Side-chain replacements in a minibinder against PTS transporter subunit EIIB

The target was PTS transporter subunit EIIB.

Target sequence: MAKNYDQLAKTIIKDVGGKDNVNSVVHCATRLRFKLKDEKKADDDVLKNTDGVVTVVKAGGQYQAVIGNEVADVYDVVLKEGDFSGGGEMLMTTAKMITLVLLIKPFR

Starting binder sequence: DDYEEEYEVTVNFQEYSDGTASATIPVNDDILLEADLDKNGKLLVEKYDRSNGAKFLGSIEFDFDPKDFDVDLDDIDEVKRLVRRLIRLKRKLQ

Folding the sequences together gives this model.
Amino acid sequence: MAKNYDQLAKTIIKDVGGKDNVNSVVHCATRLRFKLKDEKKADDDVLKNTDGVVTVVKAGGQYQAVIGNEVADVYDVVLKEGDFSGGGEMLMTTAKMITLVLLIKPFR
Amino acid sequence: DDYEEEYEVTVNFQEYSDGTASATIPVNDDILLEADLDKNGKLLVEKYDRSNGAKFLGSIEFDFDPKDFDVDLDDIDEVKRLVRRLIRLKRKLQ
Repeated sequence: MAKNYDQLAKTIIKDVGGKDNVNSVVHCATRLRFKLKDEKKADDDVLKNTDGVVTVVKAGGQYQAVIGNEVADVYDVVLKEGDFSGGGEMLMTTAKMITLVLLIKPFR
Repeated sequence: DDYEEEYEVTVNFQEYSDGTASATIPVNDDILLEADLDKNGKLLVEKYDRSNGAKFLGSIEFDFDPKDFDVDLDDIDEVKRLVRRLIRLKRKLQ
């Protein structure tokens, strides 16, 4: 029943160029967000095709692996496998949760 | 567009020490939007199908005027307007 994320975490770390290529990593609701030393060392195509990774997004100097609902569990294993607990170069400085009631058209 | 439904949406807004920001908008049980704004005002909005293992459905890139980004998160009407705009942008691509 419990998922084992060890292999996924190891694959992600390898495909972003190895633990030495990672300055920091945080996560949002769906994504691992890496600050890499050299994004050219990451293998975008391999990571996009990894089971458990939805896609890769590069925006604003972040290298992002989209994981989905399991991202918090994957993140915990990534921290352990990469030993990133001492890295704080990129931190979430503000986080707010805002509940809205919206009137919108249904999606197709 | 004469038919609308009421959705209760909890939006997560994040800012990061590298000058970027993000918003995660689970519109309903099936659709999630992620918006990423860089410090230069470039906005990327992505759509995912949550019901099928978080399948990527598409994206749109939009140049955001920095003045339009200055949304007061304590002003619920400004936040509602921003979120509705993000949702409508993706719909227009379909």

All structures and effects on binding described here were computed predictions, not laboratory measurements.

Versus the starting design, E5D was predicted to bind worse. In the binder's first strand, E5 had made a backbone hydrogen bond with target I104 and packed against target P106. Aspartate keeps the charge but is one methylene shorter, so it may have fallen short of the proline. The mutant gave no reliable model of the complex and was dropped.

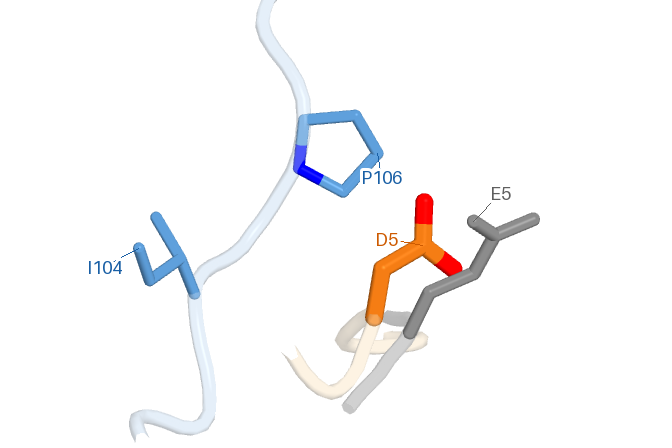
E5D near target I104 and P106, with the old side chain gray, the new one orange and target residues blue. The close-ups each come from a single predicted structure, whose polar contacts are dashed; only those that persist from model to model count as bonds in the text.

Taken alone, the D18E mutant was expected to bind less tightly than the starting design. Binder D18, in the loop after the first strand, had formed a salt bridge with target K35 and rested against target M90. A longer acid may have misplaced the charge, although the mutant's position on the target was too uncertain to show this. D18 stayed.

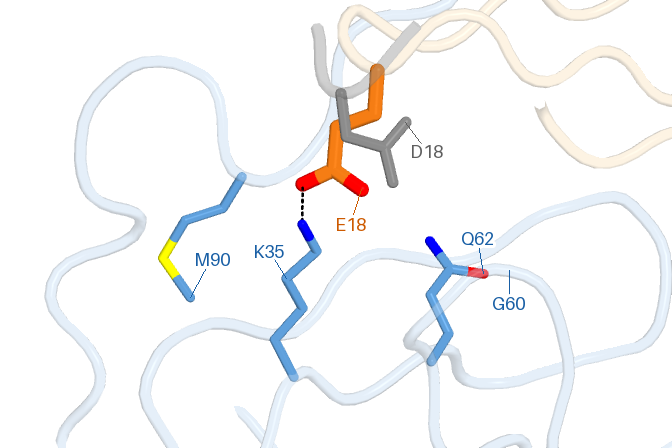
D18E with target K35, G60, Q62 and M90.

The computed effect of V9M/V11Y/D18Y on binding was strongly detrimental. The binder's V9 and V11 had paired backbone to backbone with target L100 and I98. Bulkier side chains could have disturbed that pairing, while tyrosine removed the charge facing target K35. No dependable complex emerged to separate these possibilities, and the mutant was discarded.

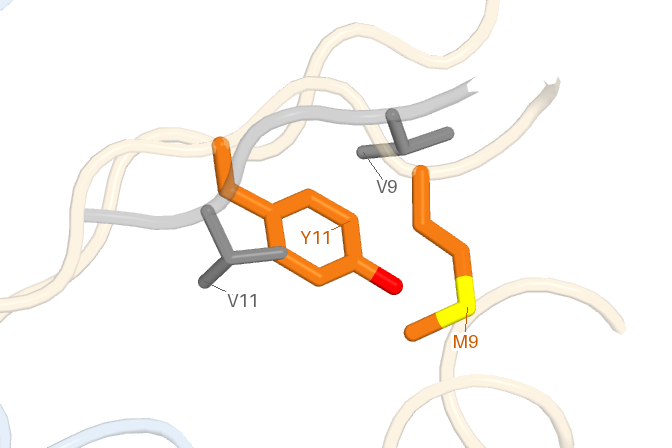
V9M and V11Y, with the earlier binder overlaid on the mutant's pose.

The E8H/D38Q/R91Y mutant was predicted to associate less readily than the starting design and was set aside. Binder E8 had lain against target T99, D38 had only grazed target G60, and R91 in the helix had hydrogen-bonded to the backbone of target K105. Tyrosine may have been a poor substitute for that flexible donor, but the new contacts could not be established.

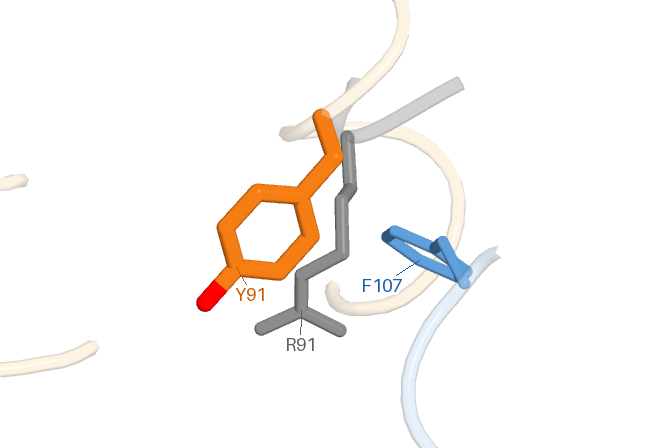
R91Y and target F107, with the earlier binder overlaid on the mutant's pose.

Under I76E, the modelled affinity moved upward, and this mutant became the best design so far. Both isoleucine and glutamate at this helix position packed against target L100, so the local contact did not explain the gain. Elsewhere, binder N28 and L33 picked up target F107, and binder D36 traded a salt bridge with target R31 for a hydrogen bond to target Q64.

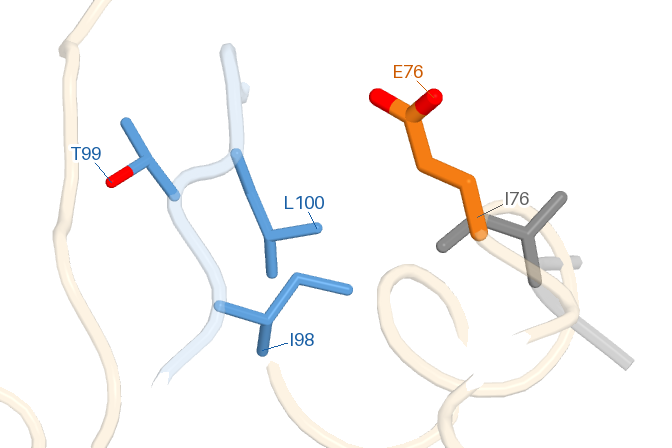
I76E beside target I98, T99 and L100.

Y7K/F56M/R91Q was predicted to make the design bind far worse and was not kept. Binder Y7 had paired with the backbone of target L102 and covered target I104 and P106, while binder R91 had engaged target K105 through F107. F56, in the binder's fifth strand, had made no lasting contact. The replacements plausibly loosened the hold on the target's C-terminal end, though no trustworthy complex was obtained.

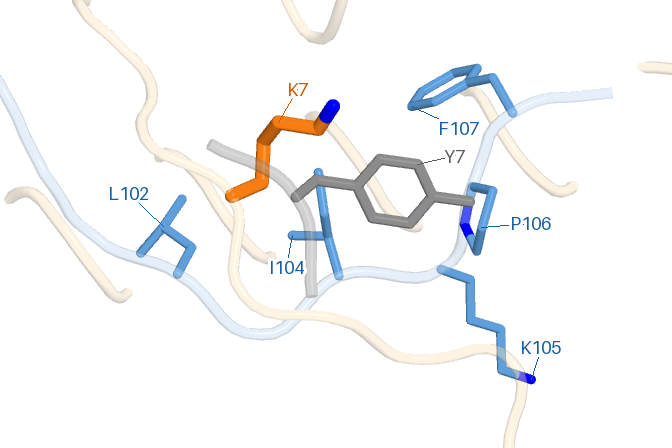
Y7K with target L102 and I104 through F107.

Versus the best design so far, Q14N/E46N/V79A was computed to bind far worse. Binder Q14 had touched target C28 and M92, E46 in the fourth strand had formed a salt bridge with target R31, and V79 in the helix had met target I98 and L100. Lost charge and lost hydrophobic bulk were both possible causes. The mutant could not be placed reliably and was abandoned.

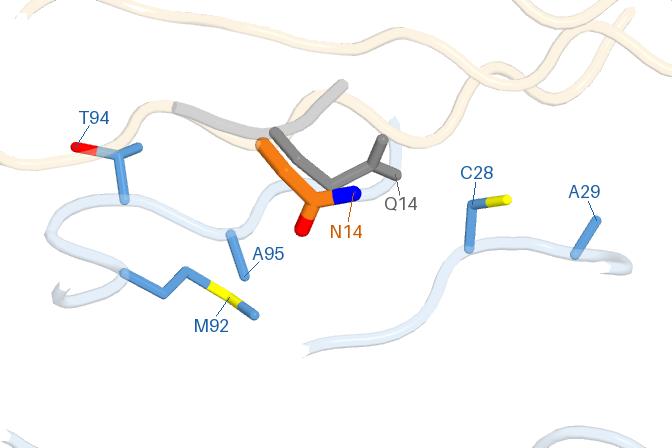
Q14N among target C28, A29, M92, T94 and A95.

The D18W/D36M/R91W mutant was expected to bind far less tightly than the best design so far. It removed the acids that had paired with target K35 and R33, along with the arginine that had bonded to the backbone of target K105 and P106. Large, mostly nonpolar side chains probably suited these polar partners poorly. The bound arrangement remained uncertain, and none of the replacements was retained.

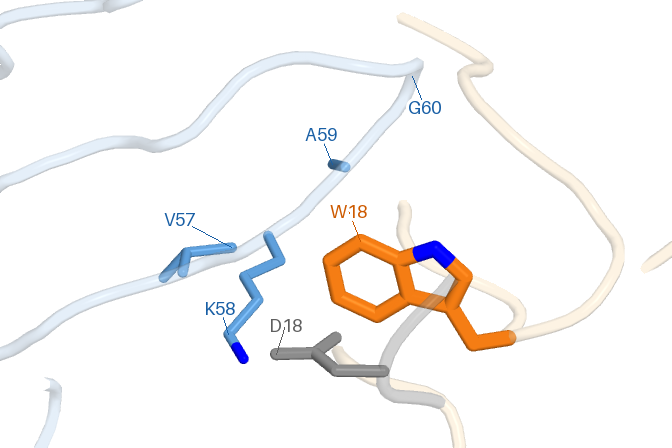
D18W and target V57 through G60, with the earlier binder overlaid on the mutant's pose.

The predicted effect of R91Q by itself was strongly detrimental, so arginine stayed. Binder R91 had hydrogen-bonded to the backbone of target K105 and P106 and packed against target K105 and F107. Shorter and uncharged, glutamine may have been unable to hold that segment in this setting, but there was no credible complex to inspect.

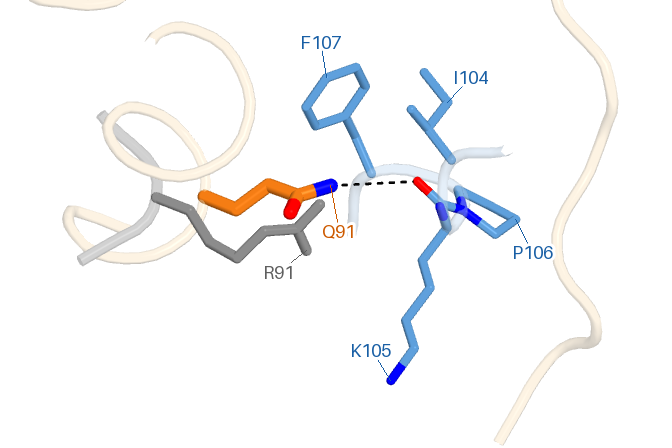
R91Q beside target I104 through F107.

The N12E/Q14N/R91Q mutant was modelled as associating more readily than the best design so far, and all three replacements joined I76E. In the first strand, E12 kept the contacts with target A29 and M97, added target C28 and hydrogen-bonded to the A29 backbone. Binder N14 kept target M92 but lost C28, while Q91 retained the backbone bond to target K105 and the packing against target F107. A carboxylate accepts hydrogen bonds from backbone amides well, so E12 may have helped, but it was not tested separately. The effect of R91Q evidently had to be judged together with the accompanying replacements.

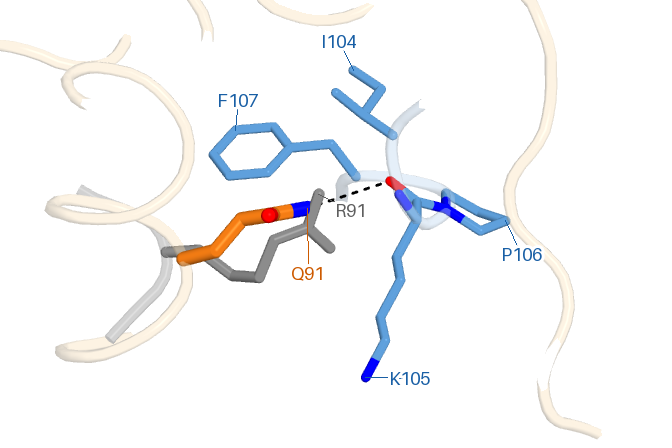
R91Q in the triple mutant, with target I104 through F107.

Under E5D, now made in this updated design, the predicted affinity moved downward. Binder D5 preserved the backbone bond with target I104 but no longer reached target P106, which binder Y3 also lost. This supported the inference that glutamate's length mattered beyond its charge, and E5 was retained.

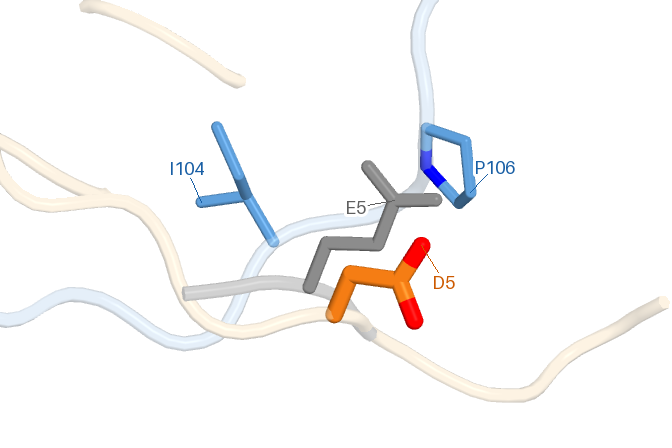
E5D with target I104 and P106.

Y7R/N28S/K47L was computed to make the design bind worse and was rejected. Binder R7 kept the tyrosine's contacts with target L102 and I104. However, S28 in the second strand lost a hydrogen bond to the backbone of target F107, and L47 in the fourth lost one to the backbone of target R108. Binder I31 also left target F107, suggesting a looser grip on the target's tail.

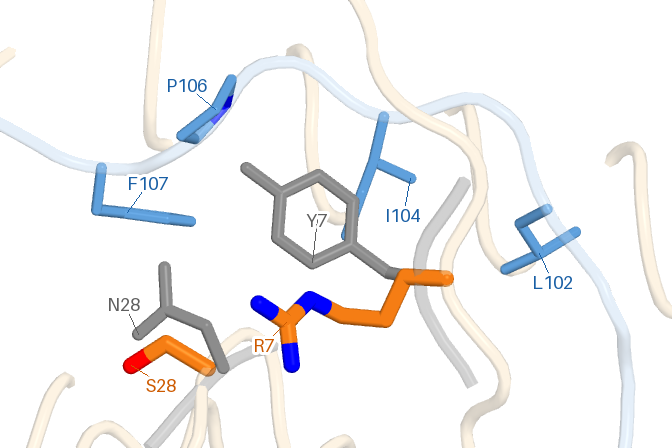
Y7R and N28S with target L102, I104, P106 and F107.

Versus the best design so far, N14Q/K47L/V79A was predicted to bind worse. Binder Q14 lost the packing against target M92, L47 made no persistent contact, and A79 kept target L100 but no longer reached I98. Thinner packing at any of these sites could have been responsible, and the mutant went no further.

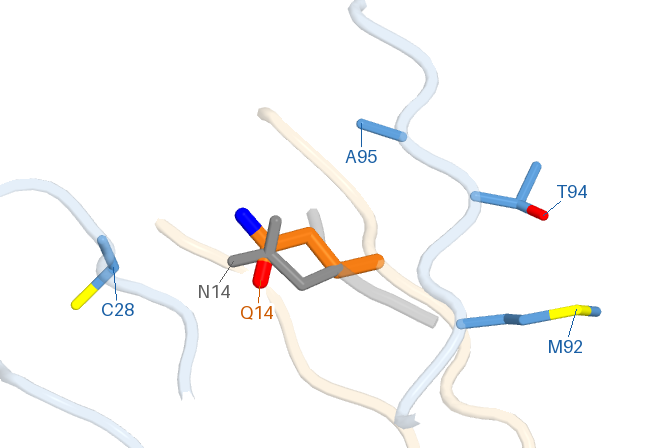
N14Q near target C28, M92, T94 and A95.

Taken alone, the T20S mutant was expected to bind more tightly than the best design so far, and it was carried forward. Threonine and serine at this second-strand position both merely brushed target G60 and Q62. Elsewhere, binder I31 gained target R108, and binder K80 lost a bond to the backbone of target V101. These shifts offered no clear reason why removing a methyl group helped.

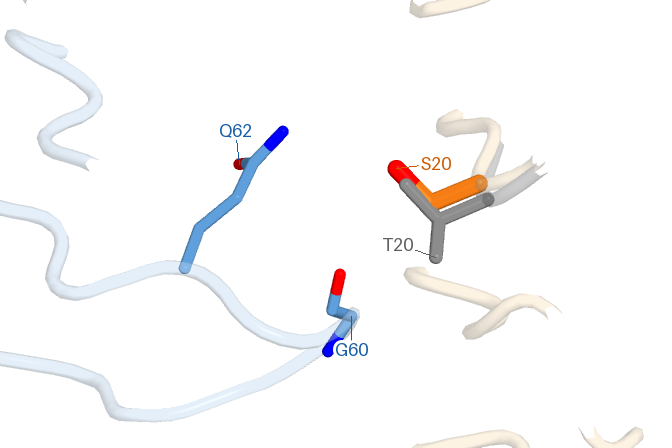
T20S next to target G60 and Q62.

The modelled effect of Y7K/E46N/A54L on binding was strongly detrimental, and the mutant was dropped. Binder K7 kept the contacts with target L102 and I104, and L54, in a loop, gained target T30 and G68. Binder N46, however, lost the salt bridge with target R31 and the packing against V57, while binder E12 lost target C28 and A29. Although binder E34 picked up target R31, the missing acid at 46 was a plausible cause, consistent with the earlier mutant containing E46N.

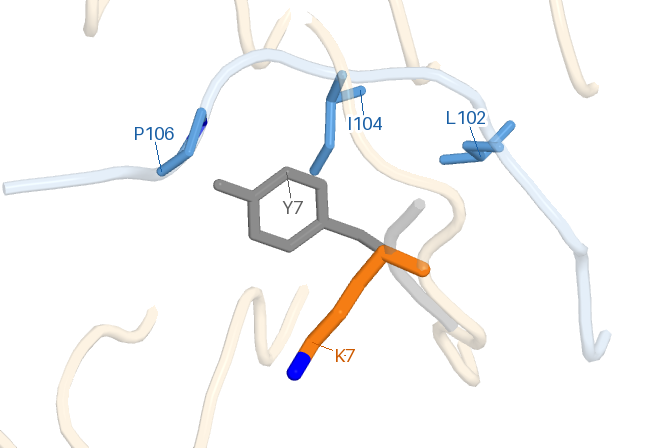
Y7K with target L102, I104 and P106.

The K47L/A54L/K90G mutant was predicted to associate more readily than the best design so far, which it replaced. Binder L54 packed against target T30 and V54, where alanine had scarcely reached. L47 kept target F107 while giving up the bond to target R108, and G90 in the helix only skimmed target F107. The added nonpolar contact may have helped, but both leucine replacements had also appeared in poorer mutants, and none of the three could be credited individually.

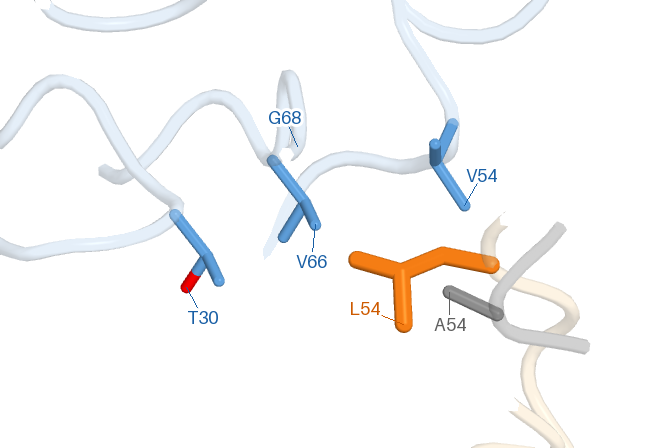
A54L among target T30, V54, V66 and G68.

This last mutant was the best design overall. It carried N12E/Q14N/T20S/K47L/A54L/I76E/K90G/R91Q and was predicted to bind far better than the starting design, with a confidently modelled interface.

Final binder sequence: DDYEEEYEVTVEFNEYSDGSASATIPVNDDILLEADLDKNGKLLVELYDRSNGLKFLGSIEFDFDPKDFDVDLDDEDEVKRLVRRLIRLGQKLQ

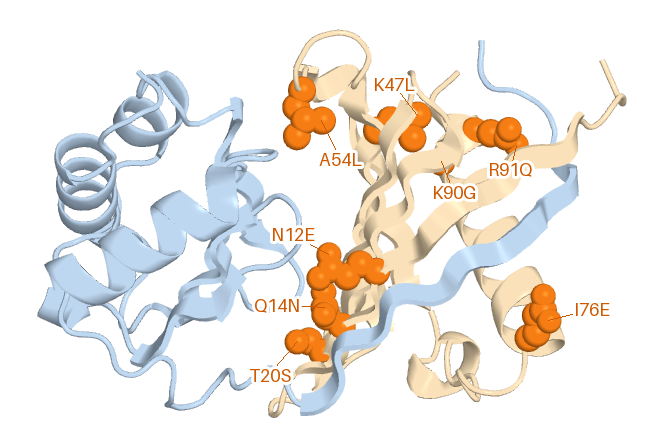
The final complex, with the target pale blue, the binder pale orange and side chains that differ from the start as orange spheres.

The predictions favored a binder whose first strand, from E5 to E15, paired backbone to backbone with the target's stretch from T93 to I104. Binder V9, F13, L73, V79, V83 and I87 supplied nonpolar cover for target I98, L100, L102 and I104, while binder V27, I31 and L47 gathered around target F107. Acids were favored opposite the target's basic R31, R33 and K35, at binder positions 18, 34, 36 and 46. Size also counted: single replacements favored glutamate over aspartate at 5, aspartate over glutamate at 18, and serine over threonine at 20. Glutamate was preferred to isoleucine at 76, whereas binder E12, N14, L47, L54, G90 and Q91 were supported only in combination.

The predictions disfavored R91Q on its own. They also disfavored combinations that removed the acids at binder positions 18, 36 or 46, put a basic residue in place of Y7, enlarged V9 and V11, or trimmed V79 to alanine, although the share of each replacement in those losses remained unresolved.